Biochemist: A lone aromatic residue, a phenylalanine, sits among the charged, polar and aliphatic side chains of this mostly helical site. The target is an HTH marR-type domain-containing protein from Sphingomonadales, and the binder is a nanobody.

The target sequence is: MMIDIEIREILEADIAFHSKFGMNFIRPEAKIMFLLKQNGPLSIKETMSFLDLSYRGFYILMRRMIEKGHVYVKADDSDGRVKRLVLAESIMDCS

The starting nanobody is: QVQLQESGGGLVQAGGSLRLSCAASGNTYLTNTMGWYRQAPGKEREFVAAIKRNRIPNYADSVKGRFTISRDNAKNTVYLQMNSLKPEDTAVYYCASFFRGYWGQGTQVTVSS

Modelled complex:
């Protein structure tokens, strides 16, 4: 509950900063982790829509995060063609 | 805060078309990305489409080619044009903004065979 409130405030502040200065202060990797913590698993297409990255830039970043063990890809239970990003359990256990 | 109001749902025969609208009010900087989601009874709410303020869209594979998302930035309103509707498109359609932080009440779309 309190962690979710803090993430929401951080994300809102980043949007407000971007609207005023044209830049984000949260690194894209951290933004993905915050979004997954807040929302649970997200489809790859939906996650991409939340970031200010090109298609290629997003996929390079996503692959790097998978290689580092921060996230993994899971097929959606209701439609196996849909792939979802999931925050790794070791990251979810941080306190 | 953002308030989102959907409209345009209804009953339509398979192969038909509907156009949904979502008007946003409140803190409009939180509407940089707006999207449509849908939820059929007993299923998880699923992503359908999103559009950025610069009008770059993204679509779920299941609707690509049949649905078109667009937005009118002056009215802070997004639209979902749904063509070639199938019974499997039957769901409550929700508008969302701020990374799924704000939701409308939803509008029912029913596609009959």
């Amino acid at each position: 509950m309190m962690i979710d409130i803090e993430i929401r405030e951080i994300l809102e502040a980043d949007i407000a900063f971007h609207s005023k200065f044209g830049m984000n202060f949260i690194r894209p990797e951290a933004k993905i982790m915050f979004l997954l913590k807040q929302n649970g698993p997200l489809s790859i297409k939906e996650t991409m829509s939340f970031l200010d990255l090109s298609y290629r830039g997003f996929y390079i970043l996503m692959r790097r995060m998978i290689e580092k063990g921060h996230v993994y890809v899971k097929a959606d239970d209701s439609d196996g063609r849909v792939k979802r990003l999931v925050l790794a359990e070791s990251i979810m256990d941080c306190s | 805060q953002v308030q989102l109001q959907e409209s345009g749902g209804g009953l339509v025969q398979a192969g038909g078309s509907l156009r949904l609208s979502c008007a946003a009010s409140g803190n409009t900087y939180l509407t940089n990305t707006m999207g449509w989601y849908r939820q059929a009874p007993g299923k998880e709410r699923e992503f359908v489409a999103a559009i950025k303020r610069n009008r770059i869209p993204n679509y779920a594979d299941s609707v690509k080619g049949r649905f078109t998302i667009s937005r009118d930035n002056a009215k802070n309103t997004v639209y979902l044009q749904m063509n070639s509707l199938k019974p499997e498109d039957t769901a409550v359609y929700y508008c969302a903004s701020f990374f799924r932080g704000y939701w409308g009440q939803g509008t029912q779309v029913t596609v009959s065979s």

How do they meet?

Structural biologist: Every structure and outcome here is computed, and none has been tested experimentally. That phenylalanine is target F50, and the binder's F99, in CDR3, rests against it and against target L11, I15, K31 and L35. Next door, binder F98 lies along the helix carrying target R8 and E12, which CDR1 also touches. CDR2 meets target S49, while the framework reaches target K45, E46 and R84. Each mutant is compared with the incumbent, the best design so far.

Biochemist: What does K52I do in CDR2?

Structural biologist: It ranks far lower than the starting design. The binder's lysine lies against target S49 and hydrogen-bonds to the backbone of target L51. Isoleucine's side chain cannot donate that bond, which may explain the loss, but the mutant has no reliable pose to inspect.

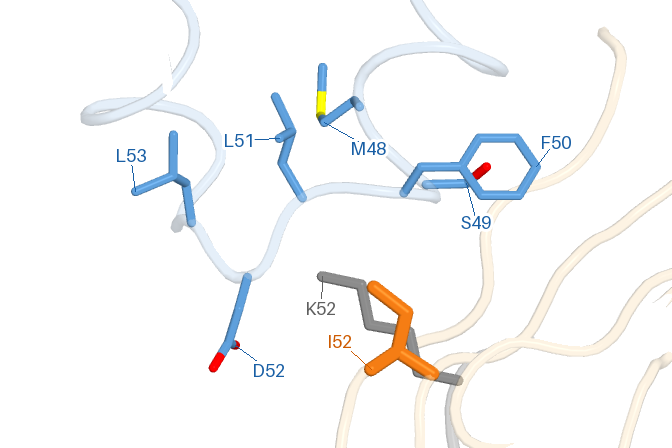
Binder mutation K52I, with the old side chain gray, the new one orange and target residues, including S49 and L51, blue. Dashes in these pictures mark polar contacts in a single prediction; some don't hold up in repeat predictions, and the text doesn't count them.

Biochemist: And R100K, in CDR3?

Structural biologist: That comes out behind in the prediction. Binder R100 touches target N39 and forms a salt bridge with target E46. Lysine keeps the charge, yet this mutant cannot be placed with confidence, so arginine's reach or its broad hydrogen-bonding tip may matter too.

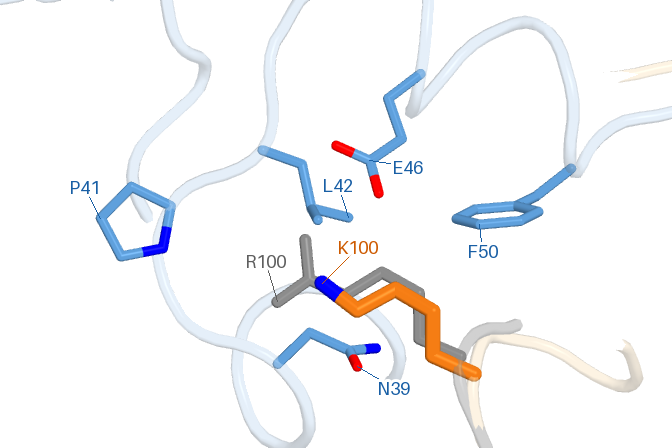
Binder mutation R100K near target N39, L42 and E46.

Biochemist: What about Y29E in CDR1?

Structural biologist: It is predicted to improve binding, and it becomes the incumbent. The tyrosine hydrogen-bonds to target E12 and leans on target I15 and A16. Glutamate trades those contacts for a hydrogen bond to target S19, farther along the helix. A carboxylate is a natural partner for a serine hydroxyl, which may account for the gain.

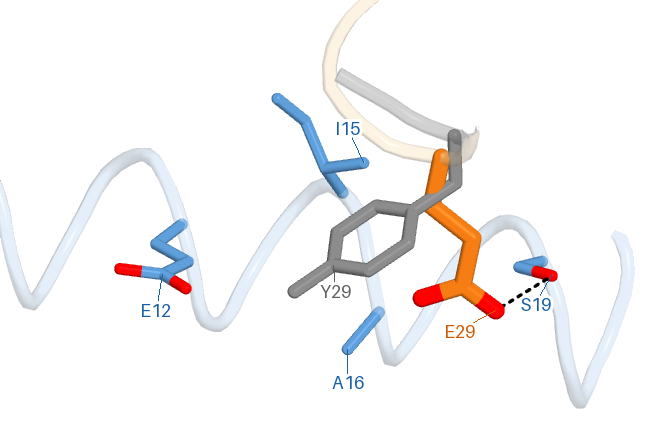
Binder mutation Y29E beside target E12, I15, A16 and S19.

Biochemist: With Y29E carried forward, how does F99I fare?

Structural biologist: It falls far behind in the prediction. The binder's phenyl ring spans target L11, I15, K31, L35 and F50, a largely hydrophobic pocket. No dependable pose emerges with isoleucine, which is plausibly too short and too differently shaped to fill that space.

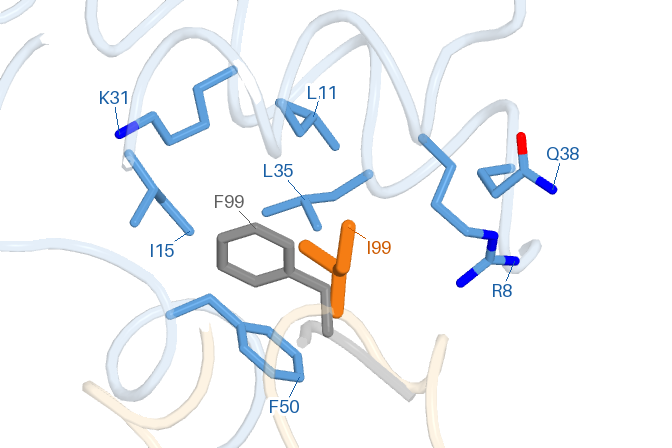
Binder mutation F99I among target L11, I15, K31, L35 and F50.

Biochemist: What happens with L30V in CDR1?

Structural biologist: Binding is predicted to diminish sharply. In the incumbent, binder L30 rests on target I15. Valine is a carbon shorter and may not reach that hydrophobic partner, though the mutant's placement is too uncertain to tell.

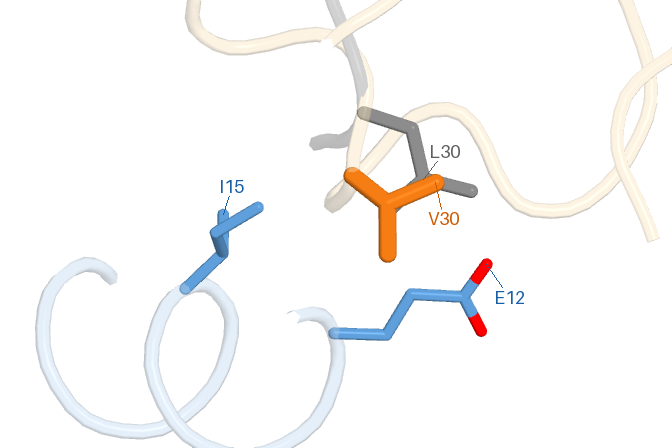
Binder mutation L30V near target E12 and I15.

Biochemist: And A50Y, in CDR2?

Structural biologist: That mutant ranks much lower. Binder A50 only grazes target S49, and with tyrosine there the complex has no trustworthy arrangement. One reading is that a large ring crowds a spot with room for little more than a methyl group.

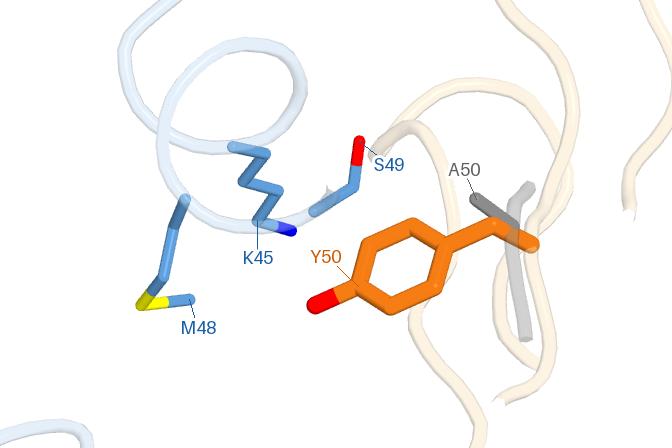
Binder mutation A50Y facing target K45, M48 and S49.

Biochemist: How about Y102D, at the end of CDR3?

Structural biologist: It is predicted to impair binding severely. The tyrosine just brushes target R8, whereas aspartate makes a salt bridge with it. Elsewhere, however, binder F98 loses target R8, and binder E29 loses its bond to target S19. Binder N58 also leaves target S49 for a hydrogen bond to the backbone of target K45. The new charge pair apparently does not repay those shifts.

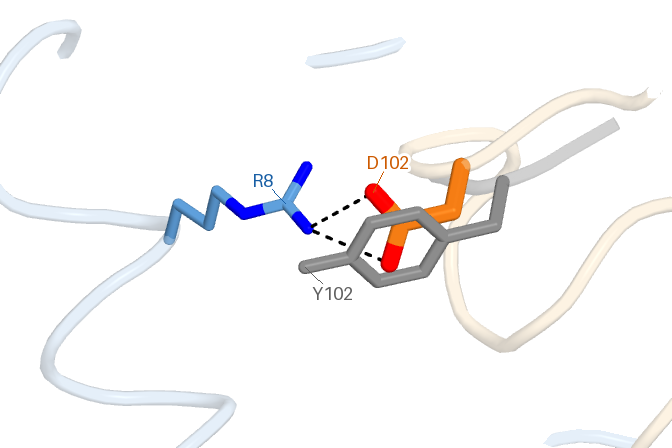
Binder mutation Y102D beside target R8.

Biochemist: What does L30I give?

Structural biologist: A design that comes out far behind in the prediction. Binder L30's contact with target I15 gives way to an unresolved binding mode. Isoleucine matches leucine in size, so shape seems to matter: like valine, it branches right next to the backbone.

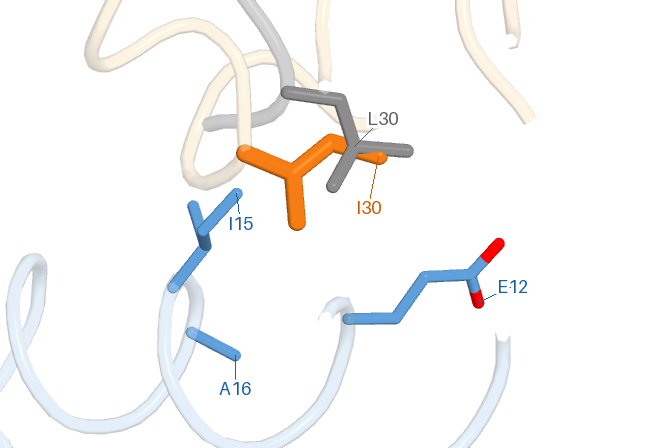
Binder mutation L30I near target E12, I15 and A16.

Biochemist: And G101F in CDR3?

Structural biologist: It ranks about level, so the incumbent stays. The glycine hardly reaches target R8, while phenylalanine settles against target I7, R8 and Q38, and binder Y102 gains a hydrogen bond to target E12. Meanwhile, binder F98 comes away from target R8 and I15, and binder T33 from target F50. The gains and losses appear to cancel.

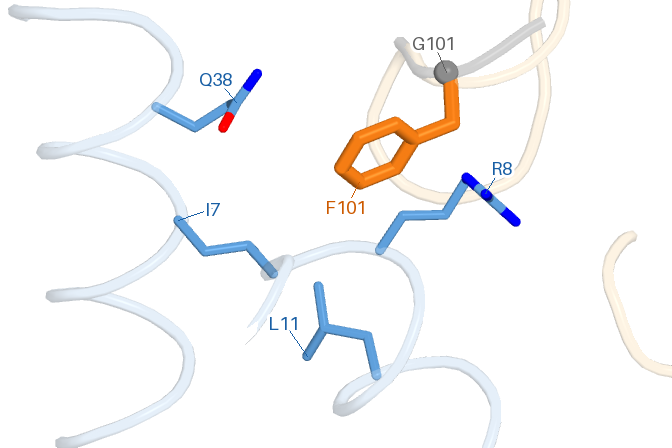
Binder mutation G101F with target I7, R8, L11 and Q38.

Biochemist: Where does Y102L land?

Structural biologist: Far lower in the ranking. Binder Y102 has only a glancing contact with target R8, and the leucine mutant yields no credible pose. So light a contact does not explain so large a drop.

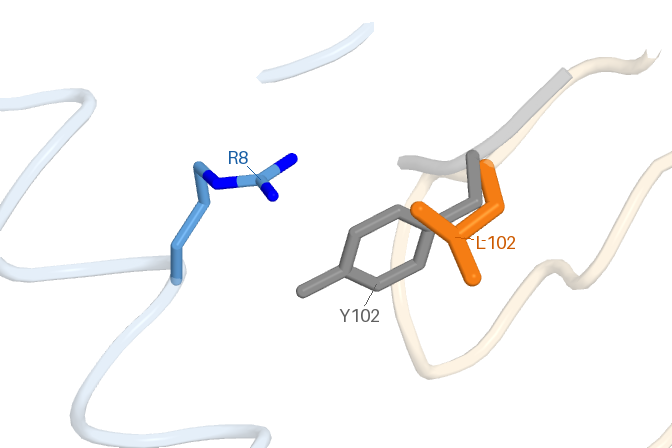
Binder mutation Y102L near target R8, overlaid on the earlier design's pose.

Biochemist: What is the effect of F98V in CDR3?

Structural biologist: It is predicted to diminish binding greatly. The ring covers target R8, L11, E12 and I15, of which valine keeps only E12 and I15. Binder E29 also loses target S19. Hydrogen bonds appear from binder N58 to the target K45 backbone and from binder Y102 to target E12, but they seem a poor substitute for broad coverage of the helix.

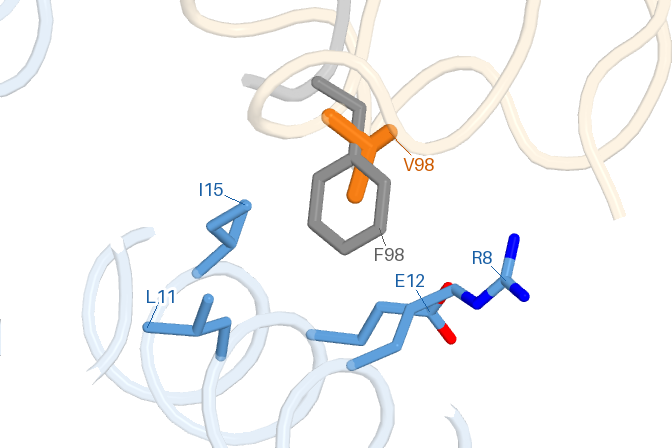
Binder mutation F98V against target R8, L11, E12 and I15.

Biochemist: And E29L, back in CDR1?

Structural biologist: The prediction puts it far behind. Leucine cannot reproduce the glutamate's hydrogen bond to target S19, and where the mutant sits is unclear. This position may need a polar group.

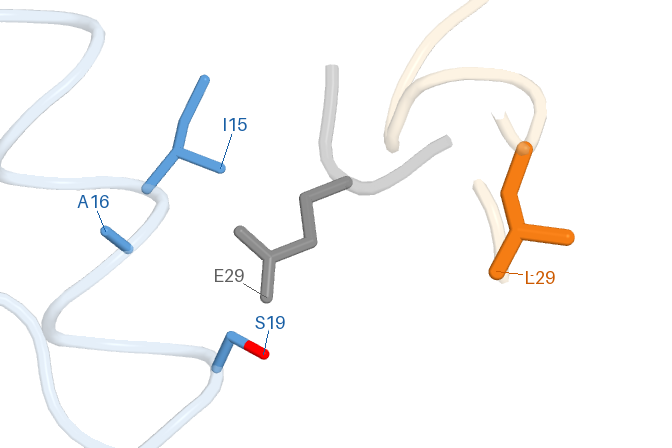
Binder mutation E29L near target I15, A16 and S19, overlaid on the earlier design's pose.

Biochemist: How does G101S compare?

Structural biologist: It ranks lower. Glycine's faint touch on target R8 becomes an equally faint one between serine and target Q38, and the backbone of binder F99 gains a hydrogen bond to that glutamine. These contacts leave the decline unexplained.

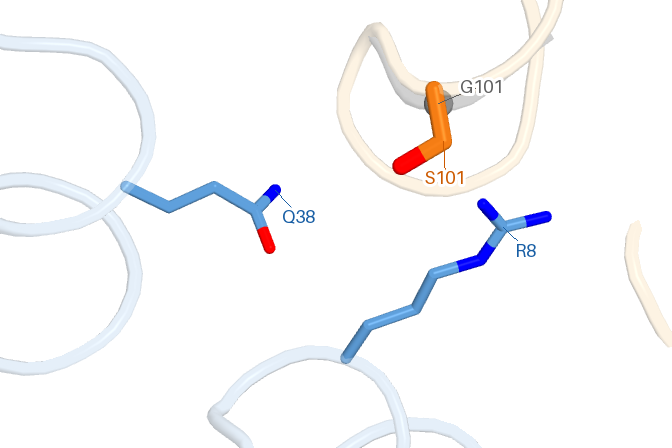
Binder mutation G101S with target R8 and Q38.

Biochemist: What about F99L?

Structural biologist: That mutation is predicted to impair binding. Leucine keeps target L35 and F50 and adds target L42, but gives up target L11, I15 and K31. Binder F47 also loses target K45. Although binder N58, G101 and Y102 gain hydrogen bonds, leaving part of the pocket uncovered probably costs more.

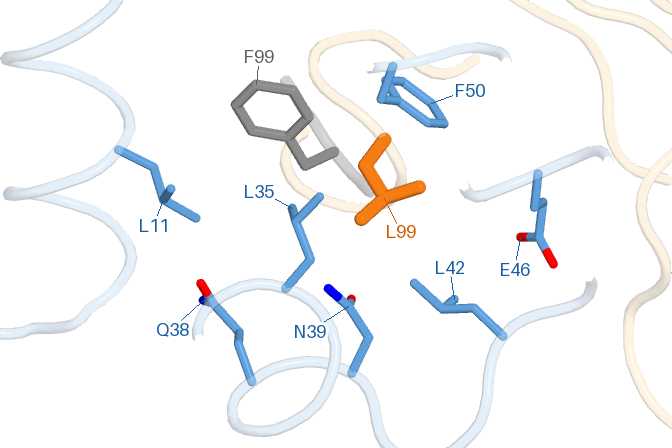
Binder mutation F99L among target L11, L35, L42 and F50.

Biochemist: And E29F?

Structural biologist: It ranks far lower. Phenylalanine has nothing to replace the glutamate's bond to target S19, and no convincing complex emerges. Since tyrosine and glutamate both find hydrogen-bond partners here, a purely hydrophobic side chain looks unsuitable.

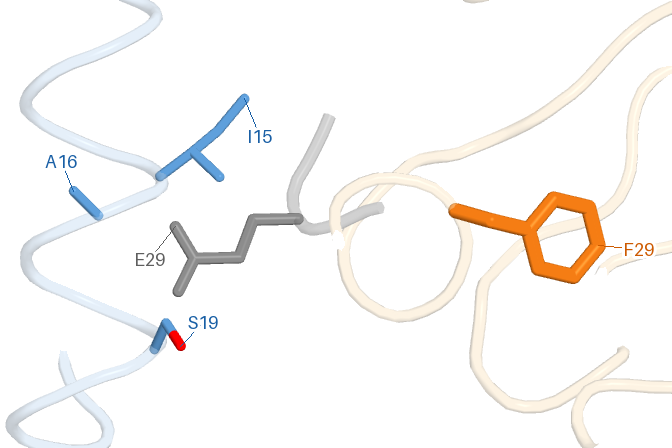
Binder mutation E29F near target I15, A16 and S19, overlaid on the earlier design's pose.

Biochemist: What comes of R100T?

Structural biologist: Predicted binding is heavily impaired. Threonine is short and neutral, so it cannot keep the arginine's salt bridge to target E46, and its own contacts are uncertain. Lysine's milder setback suggests that charge supplies part of what arginine offers.

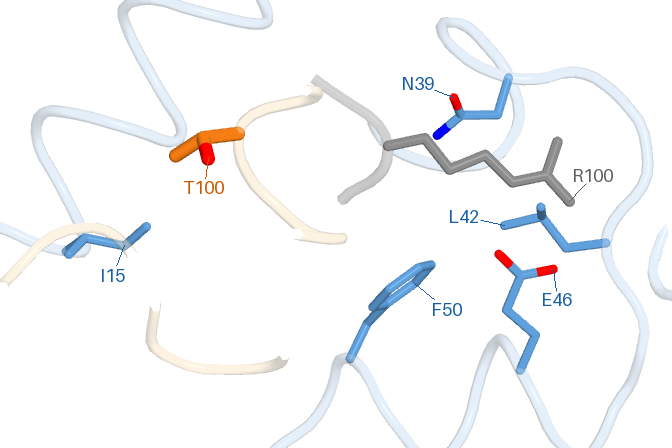
Binder mutation R100T near target N39, L42, E46 and F50, overlaid on the earlier design's pose.

Biochemist: How does G101D do?

Structural biologist: It comes out a long way behind in the prediction. Where glycine skims target R8, aspartate forms a salt bridge, and binder R100 picks up target F50. Binder E29 loses target S19, but the contacts do not clearly explain the size of the fall. As with Y102D, pairing an acid with target R8 brings no net benefit.

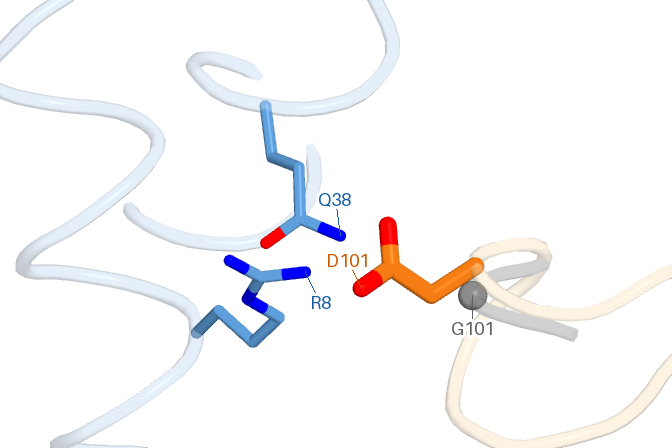
Binder mutation G101D with target R8 and Q38.

Biochemist: And F99Y?

Structural biologist: It is predicted to boost binding and takes over as the incumbent. Tyrosine retains the ring's contacts with target L11, I15, K31, L35 and F50 and adds a hydrogen bond to target K31, while its backbone bonds to target N39. The hydroxyl probably helps by finding a polar partner without sacrificing packing. Binder N32 now touches target I15, and binder E29 loses its bond to target S19, so that bond seems dispensable here.

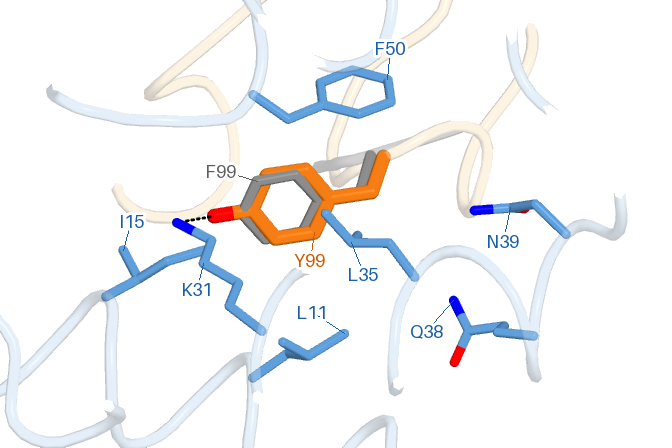
Binder mutation F99Y among target L11, I15, K31, L35, N39 and F50.

Biochemist: With Y29E and F99Y both in place, what does L30A do?

Structural biologist: It ranks much lower. In this incumbent, binder L30 lies against target E12. Alanine removes most of that side chain, and the mutant has no well-defined pose. Together with valine and isoleucine, it suggests that both leucine's length and its shape count.

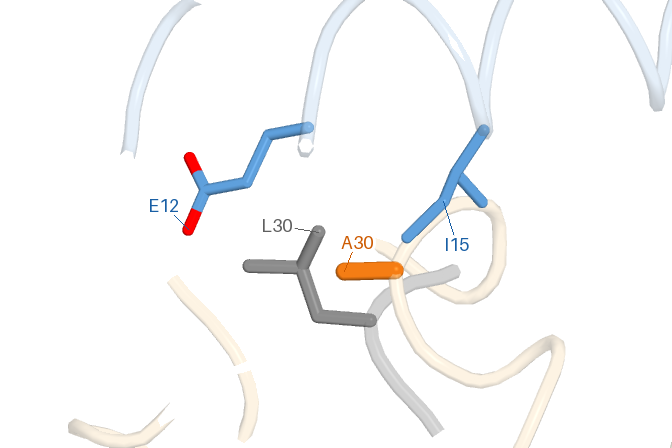
Binder mutation L30A near target E12 and I15.

Biochemist: Which design is best overall?

Structural biologist: The one carrying Y29E and F99Y. It ranks far higher than the start, and its interface is predicted with moderate confidence.

Its sequence is: QVQLQESGGGLVQAGGSLRLSCAASGNTELTNTMGWYRQAPGKEREFVAAIKRNRIPNYADSVKGRFTISRDNAKNTVYLQMNSLKPEDTAVYYCASFYRGYWGQGTQVTVSS

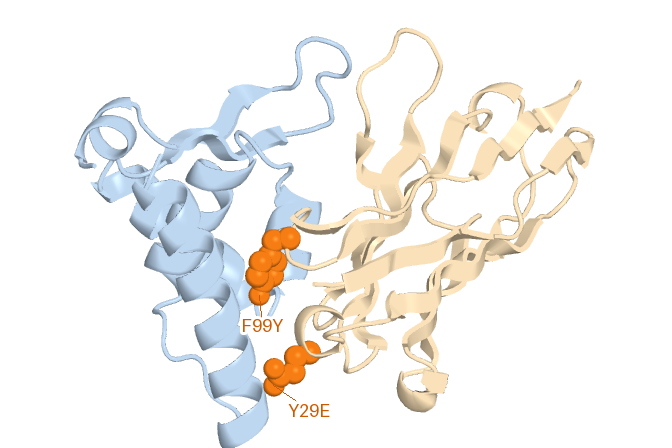
The whole final complex, with the target pale blue, the binder pale orange and the side chains from Y29E and F99Y as orange spheres.

Biochemist: So what does this target want from a binder?

Structural biologist: The predictions favor an aromatic core in CDR3. Binder F98 covers the target helix from R8 to I15, and binder Y99 fills the pocket beside target F50 while bonding to target K31. Smaller aliphatic side chains do worse at both positions. Next to them, arginine is the preferred partner for target E46 at binder position 100.

In the binder's CDR1, they favor leucine at 30 and glutamate at 29. That glutamate ends up against target A16, so its polarity may matter more than any particular bond. In CDR2, they favor binder K52, which reaches the target backbone, and alanine over tyrosine at binder position 50. The binder's framework residues Y37, F47 and D61 engage target K45 and E46, though no mutant tests them.

They disfavor purely hydrophobic residues at binder position 29, shortening or reshaping binder L30, and replacing binder Y102 with leucine or aspartate. Binder position 101 tolerates phenylalanine in place of glycine, but not serine or aspartate. Aspartates facing target R8 are best avoided: the modelled salt bridges form, yet the designs rank far lower.